# Shaping a nanobody against molybdopterin-guanine dinucleotide biosynthesis protein A

The surface covered by this nanobody is built from short helices and neighbouring loops, with oily side chains set among serines and aspartates. It belongs to molybdopterin-guanine dinucleotide biosynthesis protein A from Cyanophyceae, possibly just one domain of it.

Target sequence: MLKDIIQVIPKENYKLYLNFEDNCEGVVDISQLVEFSGIFAPLQDLNYFQTVKVNPEWGTIYWSNGADLDSDVLYSVVISSSLDQ

Starting nanobody: QVQLQESGGGLVQPGGSLRLSCAASGSLSNFLLMGWYRQAPGKQRELVAAIWGNGTTNYADSVKGRFTISRDNAKNTVYLQMNSLKPEDTAVYYCTAIHRRERKLYWGQGTQVTVSS

Here is the predicted structure of the unmutated complex.
Amino acid sequence: MLKDIIQVIPKENYKLYLNFEDNCEGVVDISQLVEFSGIFAPLQDLNYFQTVKVNPEWGTIYWSNGADLDSDVLYSVVISSSLDQ
Amino acid sequence: QVQLQESGGGLVQPGGSLRLSCAASGSLSNFLLMGWYRQAPGKQRELVAAIWGNGTTNYADSVKGRFTISRDNAKNTVYLQMNSLKPEDTAVYYCTAIHRRERKLYWGQGTQVTVSS
Repeated sequence: MLKDIIQVIPKENYKLYLNFEDNCEGVVDISQLVEFSGIFAPLQDLNYFQTVKVNPEWGTIYWSNGADLDSDVLYSVVISSSLDQ
Repeated sequence: QVQLQESGGGLVQPGGSLRLSCAASGSLSNFLLMGWYRQAPGKQRELVAAIWGNGTTNYADSVKGRFTISRDNAKNTVYLQMNSLKPEDTAVYYCTAIHRRERKLYWGQGTQVTVSS
């Protein structure tokens, strides 16, 4: 169940709006998903965090230092968050 | 690296109950999110229930009120209690987990649930 990310829009704090190729969409709080250590340490700087881009070849999101997040992980988080409690 | 092993599937009559288990090879504290997906023949795989590291749970509308996801941290196991089963619940059920530090999604091999009179 691999769905490519087709759009990323940075929101307040460490949140990202994501839109997937099947029109699933949602907001993910990246600070709840990753530790800001190693290759992700620069993401603590919100100015840098907001430089995120979609990689259209792999359908992932990435930052210029090589940090990336897989679409299947992000899709799973988005659909799980969208389910009713 | 992470191994997820489902068990507890089987054949059951409509209205019956089953409890699925998903044993993880490591501590459940390693996971941001665990869940149960299902795939019926000829259908797309769908998420039916999820449990977050903080214990929050979410359910698909089709199973809400009938299915309960839970966990036992001491046994590194996540459960899906399925009550009031219907023929449309017939599917292979897959356990999933997102590892916090690896940021990878893991899948079990699946367990068959068949609801038939």

All structures and binding outcomes here come from computation, not from laboratory measurement. Residues are numbered sequentially along each chain, not by an antibody scheme. Each round changes the working design, the best binder so far, and is compared with it.

## Round 1: Leu33→Thr, Asn58→Ser, Tyr59→Ile, Lys104→Val

Binder Leu33, in CDR1, rests on target Val77 and Ser80, while Asn58, in CDR2, touches target Leu83 and hydrogen-bonds to its backbone. Binder Tyr59 and Lys104 only graze the target.

With these changes introduced, predicted affinity falls sharply. The variant cannot be placed reliably on the target. Shortening residues 33 and 58 may remove useful contacts, but no single change can be blamed.

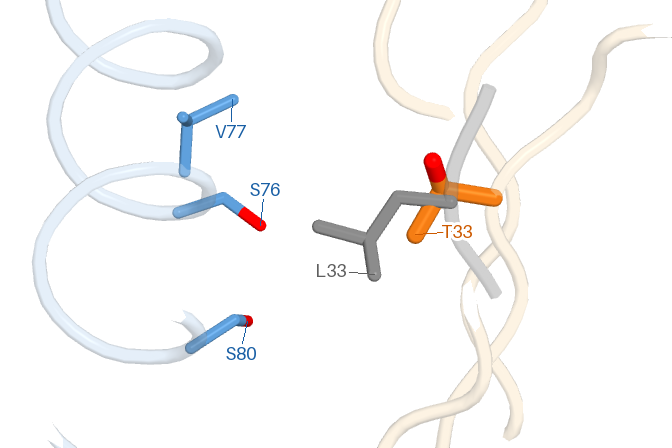
Leu33→Thr overlaid on the earlier pose near target Ser76, Val77 and Ser80, with the old side chain gray, the new one orange and target residues blue. In every panel, a dashed line is a polar contact in that particular model; the description keeps to bonds found in a majority of the models.

## Round 2: Thr56→Ile

Binder Thr56, in CDR2, has no consistent contact with the target.

Frankly, the mutant looks like a large step backward in predicted binding. No dependable pose emerges, a result the contacts do not explain.

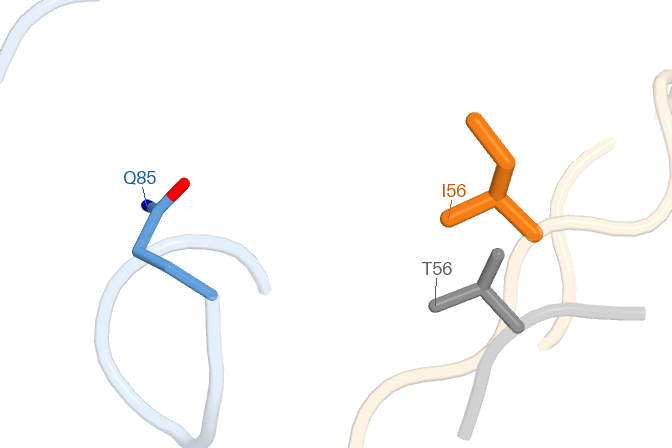
Thr56→Ile with target Gln85.

## Round 3: Trp52→Tyr, Lys104→Leu

Binder Trp52, in CDR2, lies against target Val77, Ser80 and Ser81. Lys104, in CDR3, brushes target Val73.

In this model, the pair appears to leave the binder much worse at binding. Its position becomes uncertain. A smaller ring may cover the helix less well, or the lysine's charge may be missed.

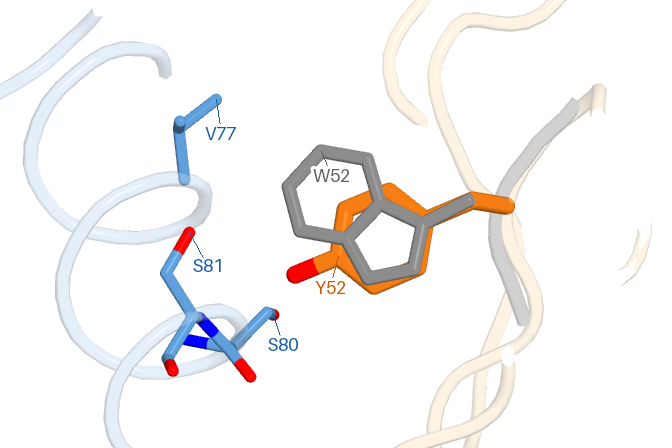
Trp52→Tyr overlaid on the earlier pose beside target Val77, Ser80 and Ser81.

## Round 4: Leu32→Met, Asn58→Ile, Arg103→Val, Leu105→Ile

Binder Leu32, in CDR1, touches target Leu33, and Asn58 bonds to target Leu83. In CDR3, Arg103 lies on target Val34 and Phe40, and Leu105 on target Asp72.

The sequence containing these changes is predicted to bind far more loosely. Met32 keeps its partner, Ile58 meets target Ser80 and Leu83, Val103 meets target Leu33 and Val34, and Ile105 adds target Val73. However, the hydrogen bond and the Phe40 contact disappear. The pose also shifts, separating binder Leu33 from target Val77 and framework Tyr37 from target Met1 and Ile79. These losses probably outweigh the gains.

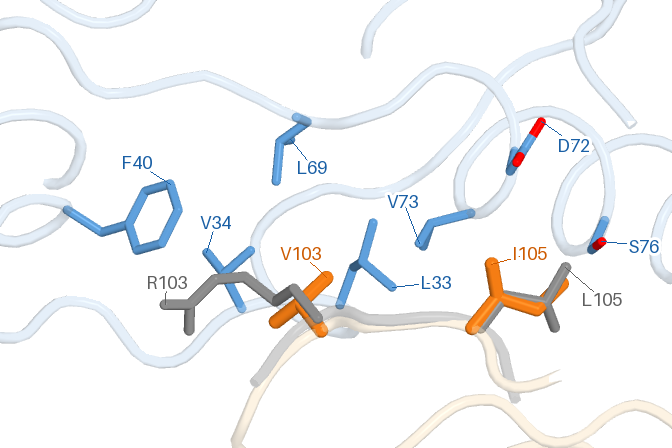
Arg103→Val and Leu105→Ile among target Leu33, Val34, Phe40, Asp72 and Val73.

## Round 5: Leu105→Thr

Binder Leu105, which leans on target Asp72, now changes alone.

The mutant is expected to bind much less avidly than the working design. It finds no convincing pose, perhaps because the shorter, more polar threonine cannot fill leucine's space.

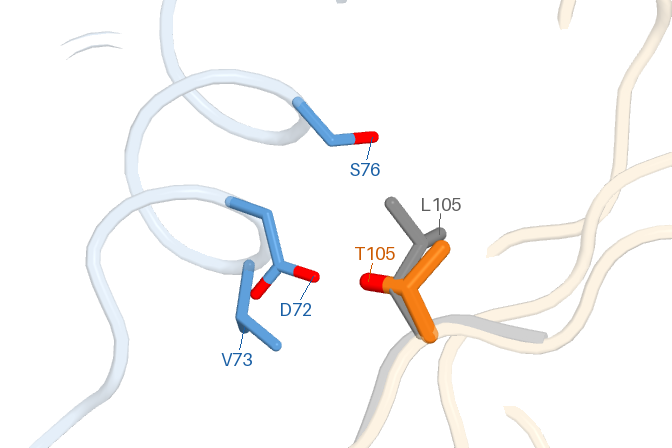
Leu105→Thr overlaid on the earlier pose near target Asp72, Val73 and Ser76.

## Round 6: Leu105→Ile

The same binder leucine, against target Asp72, is exchanged for its isomer.

The prediction marks this change as strongly affinity-reducing. Again the pose is unreliable, so greasiness alone seems insufficient. Isoleucine and threonine both branch next to the backbone, a shape that may fit poorly here.

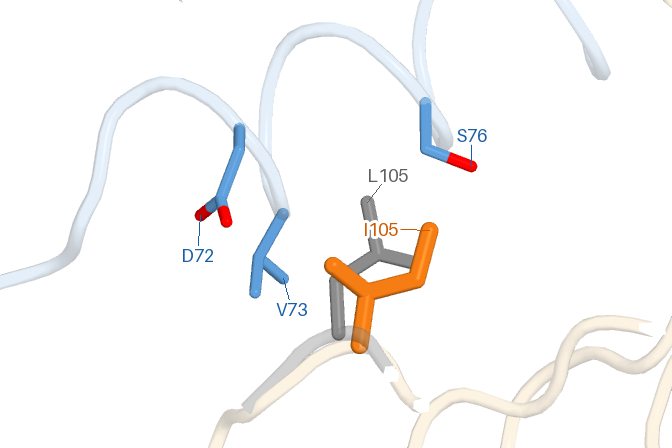
Leu105→Ile near target Asp72, Val73 and Ser76.

## Round 7: Trp52→Phe, Lys104→Leu

Binder Trp52 covers target Val77, Ser80 and Ser81, and Lys104 skims target Val73.

With both changes introduced, computed affinity drops steeply. No trustworthy pose remains. Since round 3 also includes Lys104→Leu, the smaller ring and the lost charge are both still possible causes.

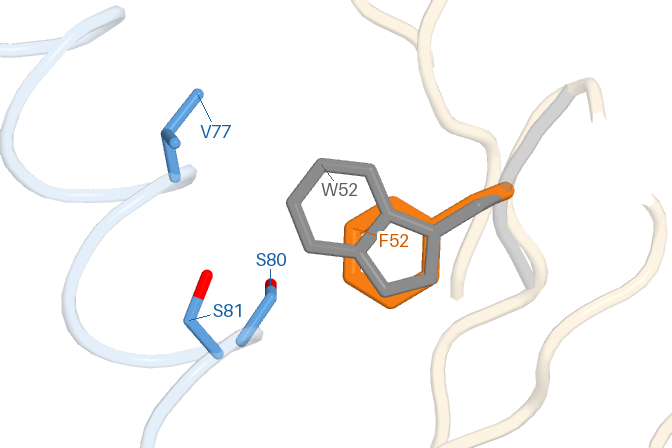
Trp52→Phe overlaid on the earlier pose beside target Val77, Ser80 and Ser81.

## Round 8: Ile98→Phe

Binder Ile98, in CDR3, sits against target Val73.

This mutant looks like a step backward in predicted binding. Phe98 keeps Val73 and reaches target Leu33, while binder Arg100 now touches that leucine and hydrogen-bonds to the backbone of target Val34. The added contacts do not explain the decline, though the bulky ring may strain the loop.

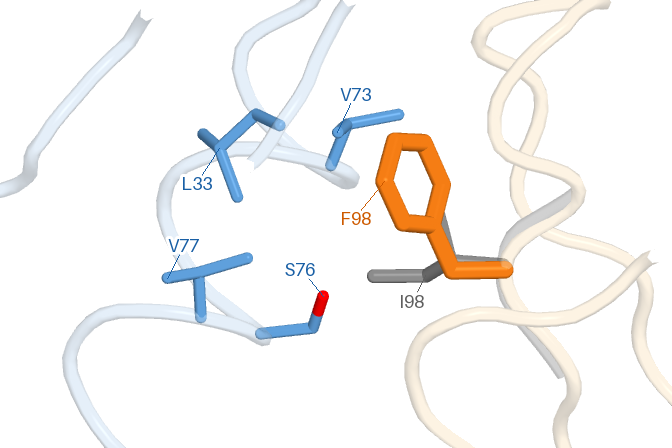
Ile98→Phe among target Leu33, Val73, Ser76 and Val77.

## Round 9: Ala50→Pro, Asn58→Lys

Both positions lie in CDR2. Binder Ala50 just reaches target Ser80, and Asn58 touches target Leu83 and bonds to its backbone.

In this model, the pair appears to leave the binder better at binding, and it joins the working design. Pro50 nestles against target Ser80 and Leu83. Lys58 retains the Leu83 interactions and adds a hydrogen bond to the backbone of target Ser81. Framework Lys64 trades its contact with target Asp84 for a bond to that residue's backbone, and Tyr37 leaves target Met1.

Proline plausibly fills a gap, while lysine's amine suits the exposed carbonyls at a helix end. Their contributions cannot be separated.

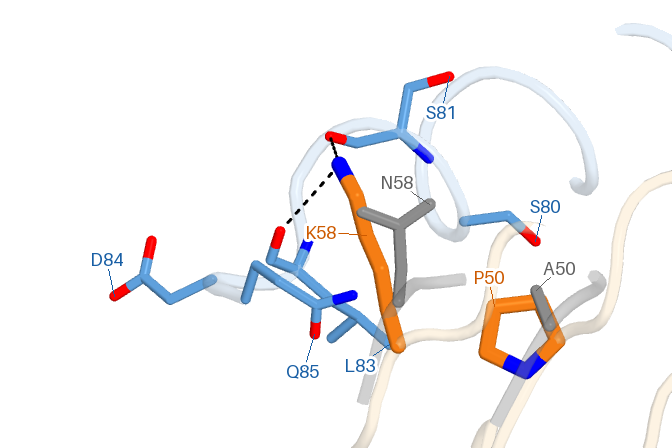
Asn58→Lys and Ala50→Pro beside target Ser80, Ser81, Leu83 and Asp84.

## Round 10: Leu33→Val, Arg103→Glu, Lys104→Ala, Leu105→Ala

In the working design, binder Leu33 touches target Val77, Arg103 covers target Val34 and Phe40, and Leu105 meets target Asp72. Lys104 now forms a salt bridge with target Asp70.

The sequence containing these changes is predicted to bind far more loosely. It has no reliable placement. Likely causes include the trimmed leucines, the removed salt bridge and a new negative charge near target aspartates.

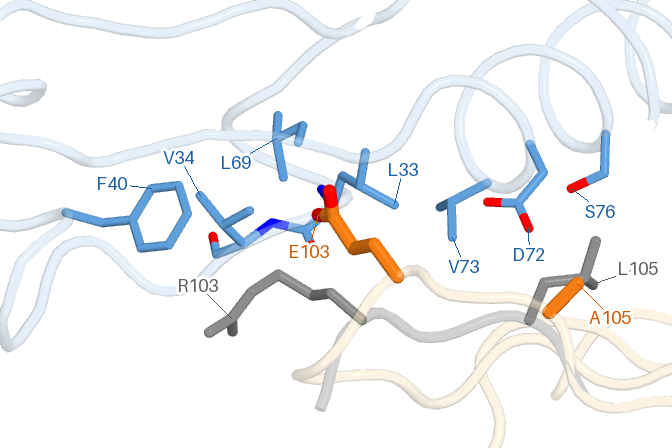
Arg103→Glu and Leu105→Ala overlaid on the earlier pose near target Val34, Phe40 and Asp72.

## Round 11: Leu32→Glu, Leu33→Ile, Thr57→Leu, Lys58→Asn

Binder Leu32 and Leu33 touch target Leu33 and Val77, respectively. In CDR2, Thr57 grazes target Gln85, and Lys58 bonds to the backbone of target Ser81 and Leu83.

By prediction, the mutant should bind much less avidly than the working design. Its pose is unresolved. Placing a charge against a leucine may be costly, as may shortening residue 58, but neither effect is isolated.

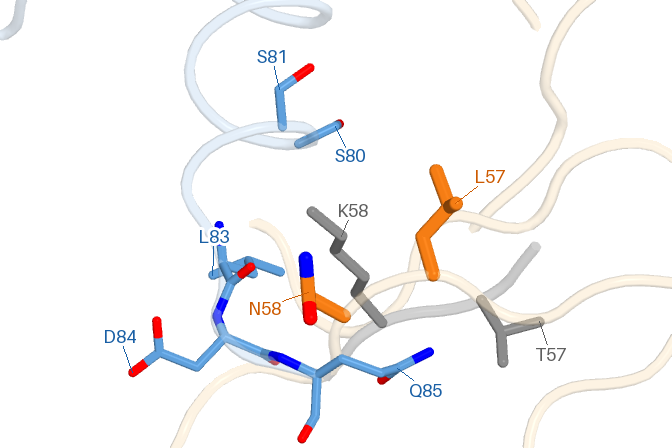
Lys58→Asn and Thr57→Leu overlaid on the earlier pose near target Ser81, Leu83 and Gln85.

## Round 12: Pro50→Leu, Arg103→Val

Binder Pro50 sits against target Ser80 and Leu83, and Arg103 against target Val34 and Phe40.

The prediction classes this pair as strongly affinity-reducing. No credible pose is found. Leucine may crowd position 50, or valine may be too short to reach Phe40, as round 4 suggests.

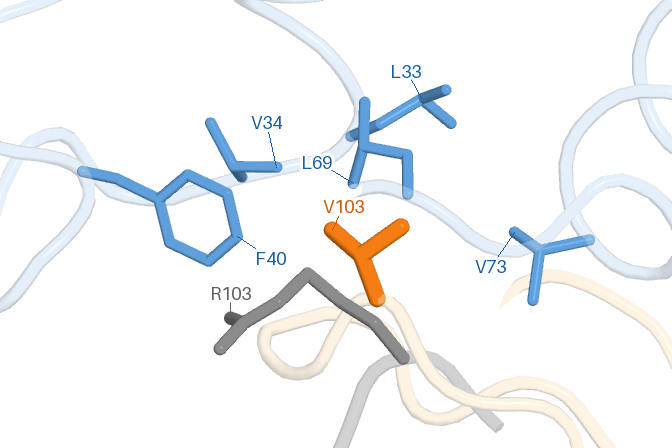
Arg103→Val near target Leu33, Val34, Phe40 and Leu69.

## Round 13: Leu32→Tyr

Binder Leu32 touches only target Leu33.

With tyrosine introduced, predicted affinity rises, and the change is carried forward. Tyr32 keeps target Leu33 and also reaches Gln32 and Val77. Its flat ring probably bridges these two target helices more fully than leucine can.

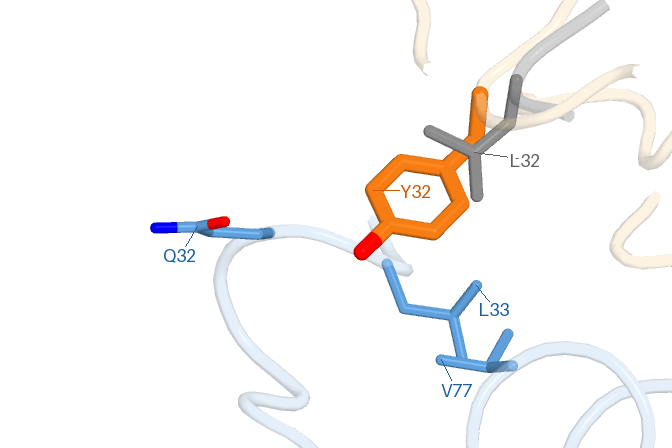
Leu32→Tyr with target Gln32, Leu33 and Val77.

## Round 14: Tyr32→Val, Trp52→Ser

Binder Tyr32 spans target Gln32, Leu33 and Val77, while Trp52 lies on target Ser80 and Ser81.

The mutant looks like a major step backward in modelled binding. The binder no longer settles convincingly, probably because removing both rings strips away much of the surface facing the helices.

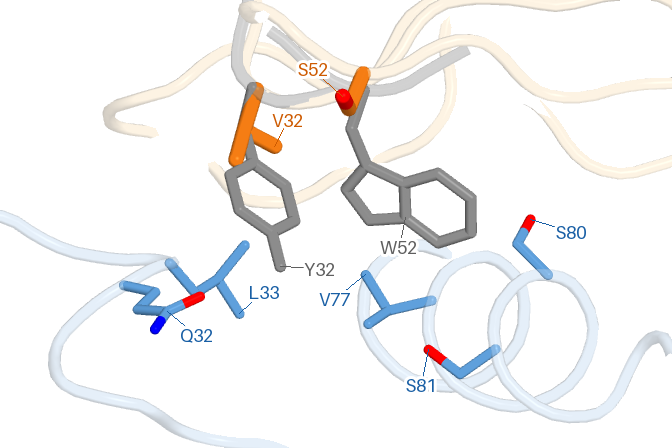
Tyr32→Val and Trp52→Ser overlaid on the earlier pose near target Gln32, Leu33, Val77, Ser80 and Ser81.

## Round 15: Tyr32→Trp

Binder Tyr32, against target Gln32, Leu33 and Val77, gives way to a larger ring.

In this model, the change appears to leave the binder worse at binding. Trp32 keeps the same partners and even hydrogen-bonds to the backbone of target Gln32. The contacts therefore do not account for the loss, though tyrosine may simply be the better size.

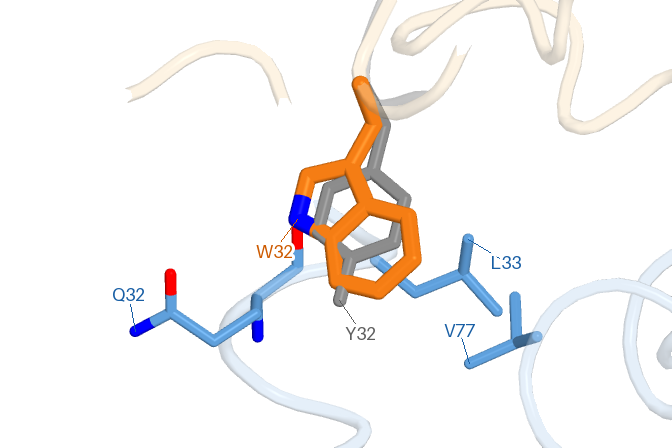
Tyr32→Trp with target Gln32, Leu33 and Val77.

## Round 16: Asn54→Gly, Tyr59→Arg, His99→Asp, Arg103→Leu

Binder Asn54 in CDR2 and His99 in CDR3 make no lasting target contact, and Tyr59 skims target Leu83 and Asp84. Arg103 now lies across target Val34, Phe40 and Leu69.

The sequence containing these changes is predicted to bind more tightly and becomes the working design. Gly54 and Asp99 stay clear of the target, and Arg59 remains peripheral. Leu103 keeps target Val34 and Phe40 and exchanges Leu69 for Leu33. An uncharged leucine plausibly suits this oily patch, although the gain belongs to the changes as a group.

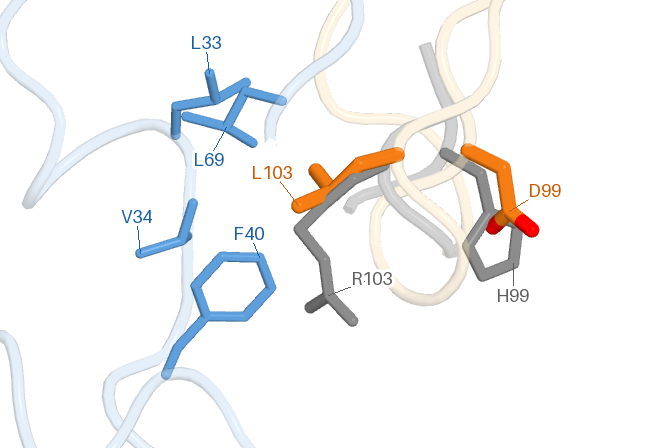
Arg103→Leu and His99→Asp near target Leu33, Val34, Phe40 and Leu69.

## The resulting design

The best design overall comes from round 16 and carries Leu32→Tyr, Ala50→Pro, Asn54→Gly, Asn58→Lys, Tyr59→Arg, His99→Asp and Arg103→Leu. It is predicted to bind far better than the starting nanobody, with a confidently modelled interface.

Final sequence: QVQLQESGGGLVQPGGSLRLSCAASGSLSNFYLMGWYRQAPGKQRELVAPIWGGGTTKRADSVKGRFTISRDNAKNTVYLQMNSLKPEDTAVYYCTAIDRRELKLYWGQGTQVTVSS

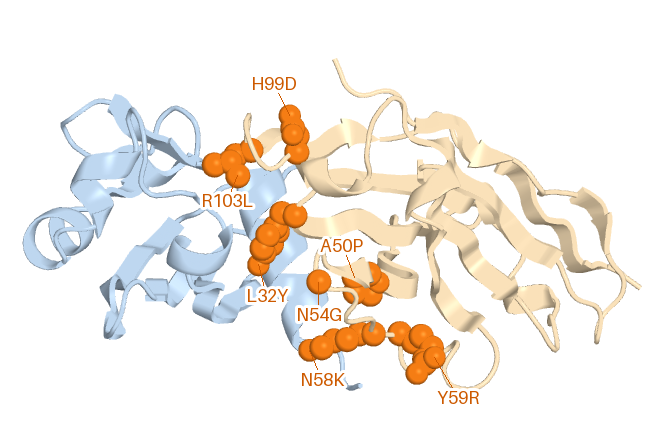
The final complex, with the target pale blue, the binder pale orange and side chains that differ from the start as orange spheres.

## What this target wants from a binder

The predictions favor close-fitting, largely hydrophobic cover for the target's helices. That means tyrosine at binder position 32, across target Gln32, Leu33 and Val77, with isoleucine at 98 on target Val73 and leucine at 105 on target Asp72. Changes made in combination support, less directly, Leu33 on target Val77, Pro50 and Trp52 around target Ser80, and Leu103 on target Val34 and Phe40. Framework Tyr37 and Leu47, never varied, cover target Ile79.

At the edges, the favored design uses lysines: Lys58 for the backbone of target Ser81 and Leu83, Lys64 for that of Gln85, and Lys104 for a salt bridge with Asp70. Binder Asp61 remains near the like-charged target Asp84, an untested possible weakness.

The predictions disfavor tryptophan at binder position 32, phenylalanine at 98, threonine or isoleucine at 105, and isoleucine at 56. Combinations that shrink Trp52 or replace binder Leu33 or Lys104 also fare poorly. Extra contacts do not guarantee better predicted binding here, and the shape of each side chain seems to matter as much as its chemistry.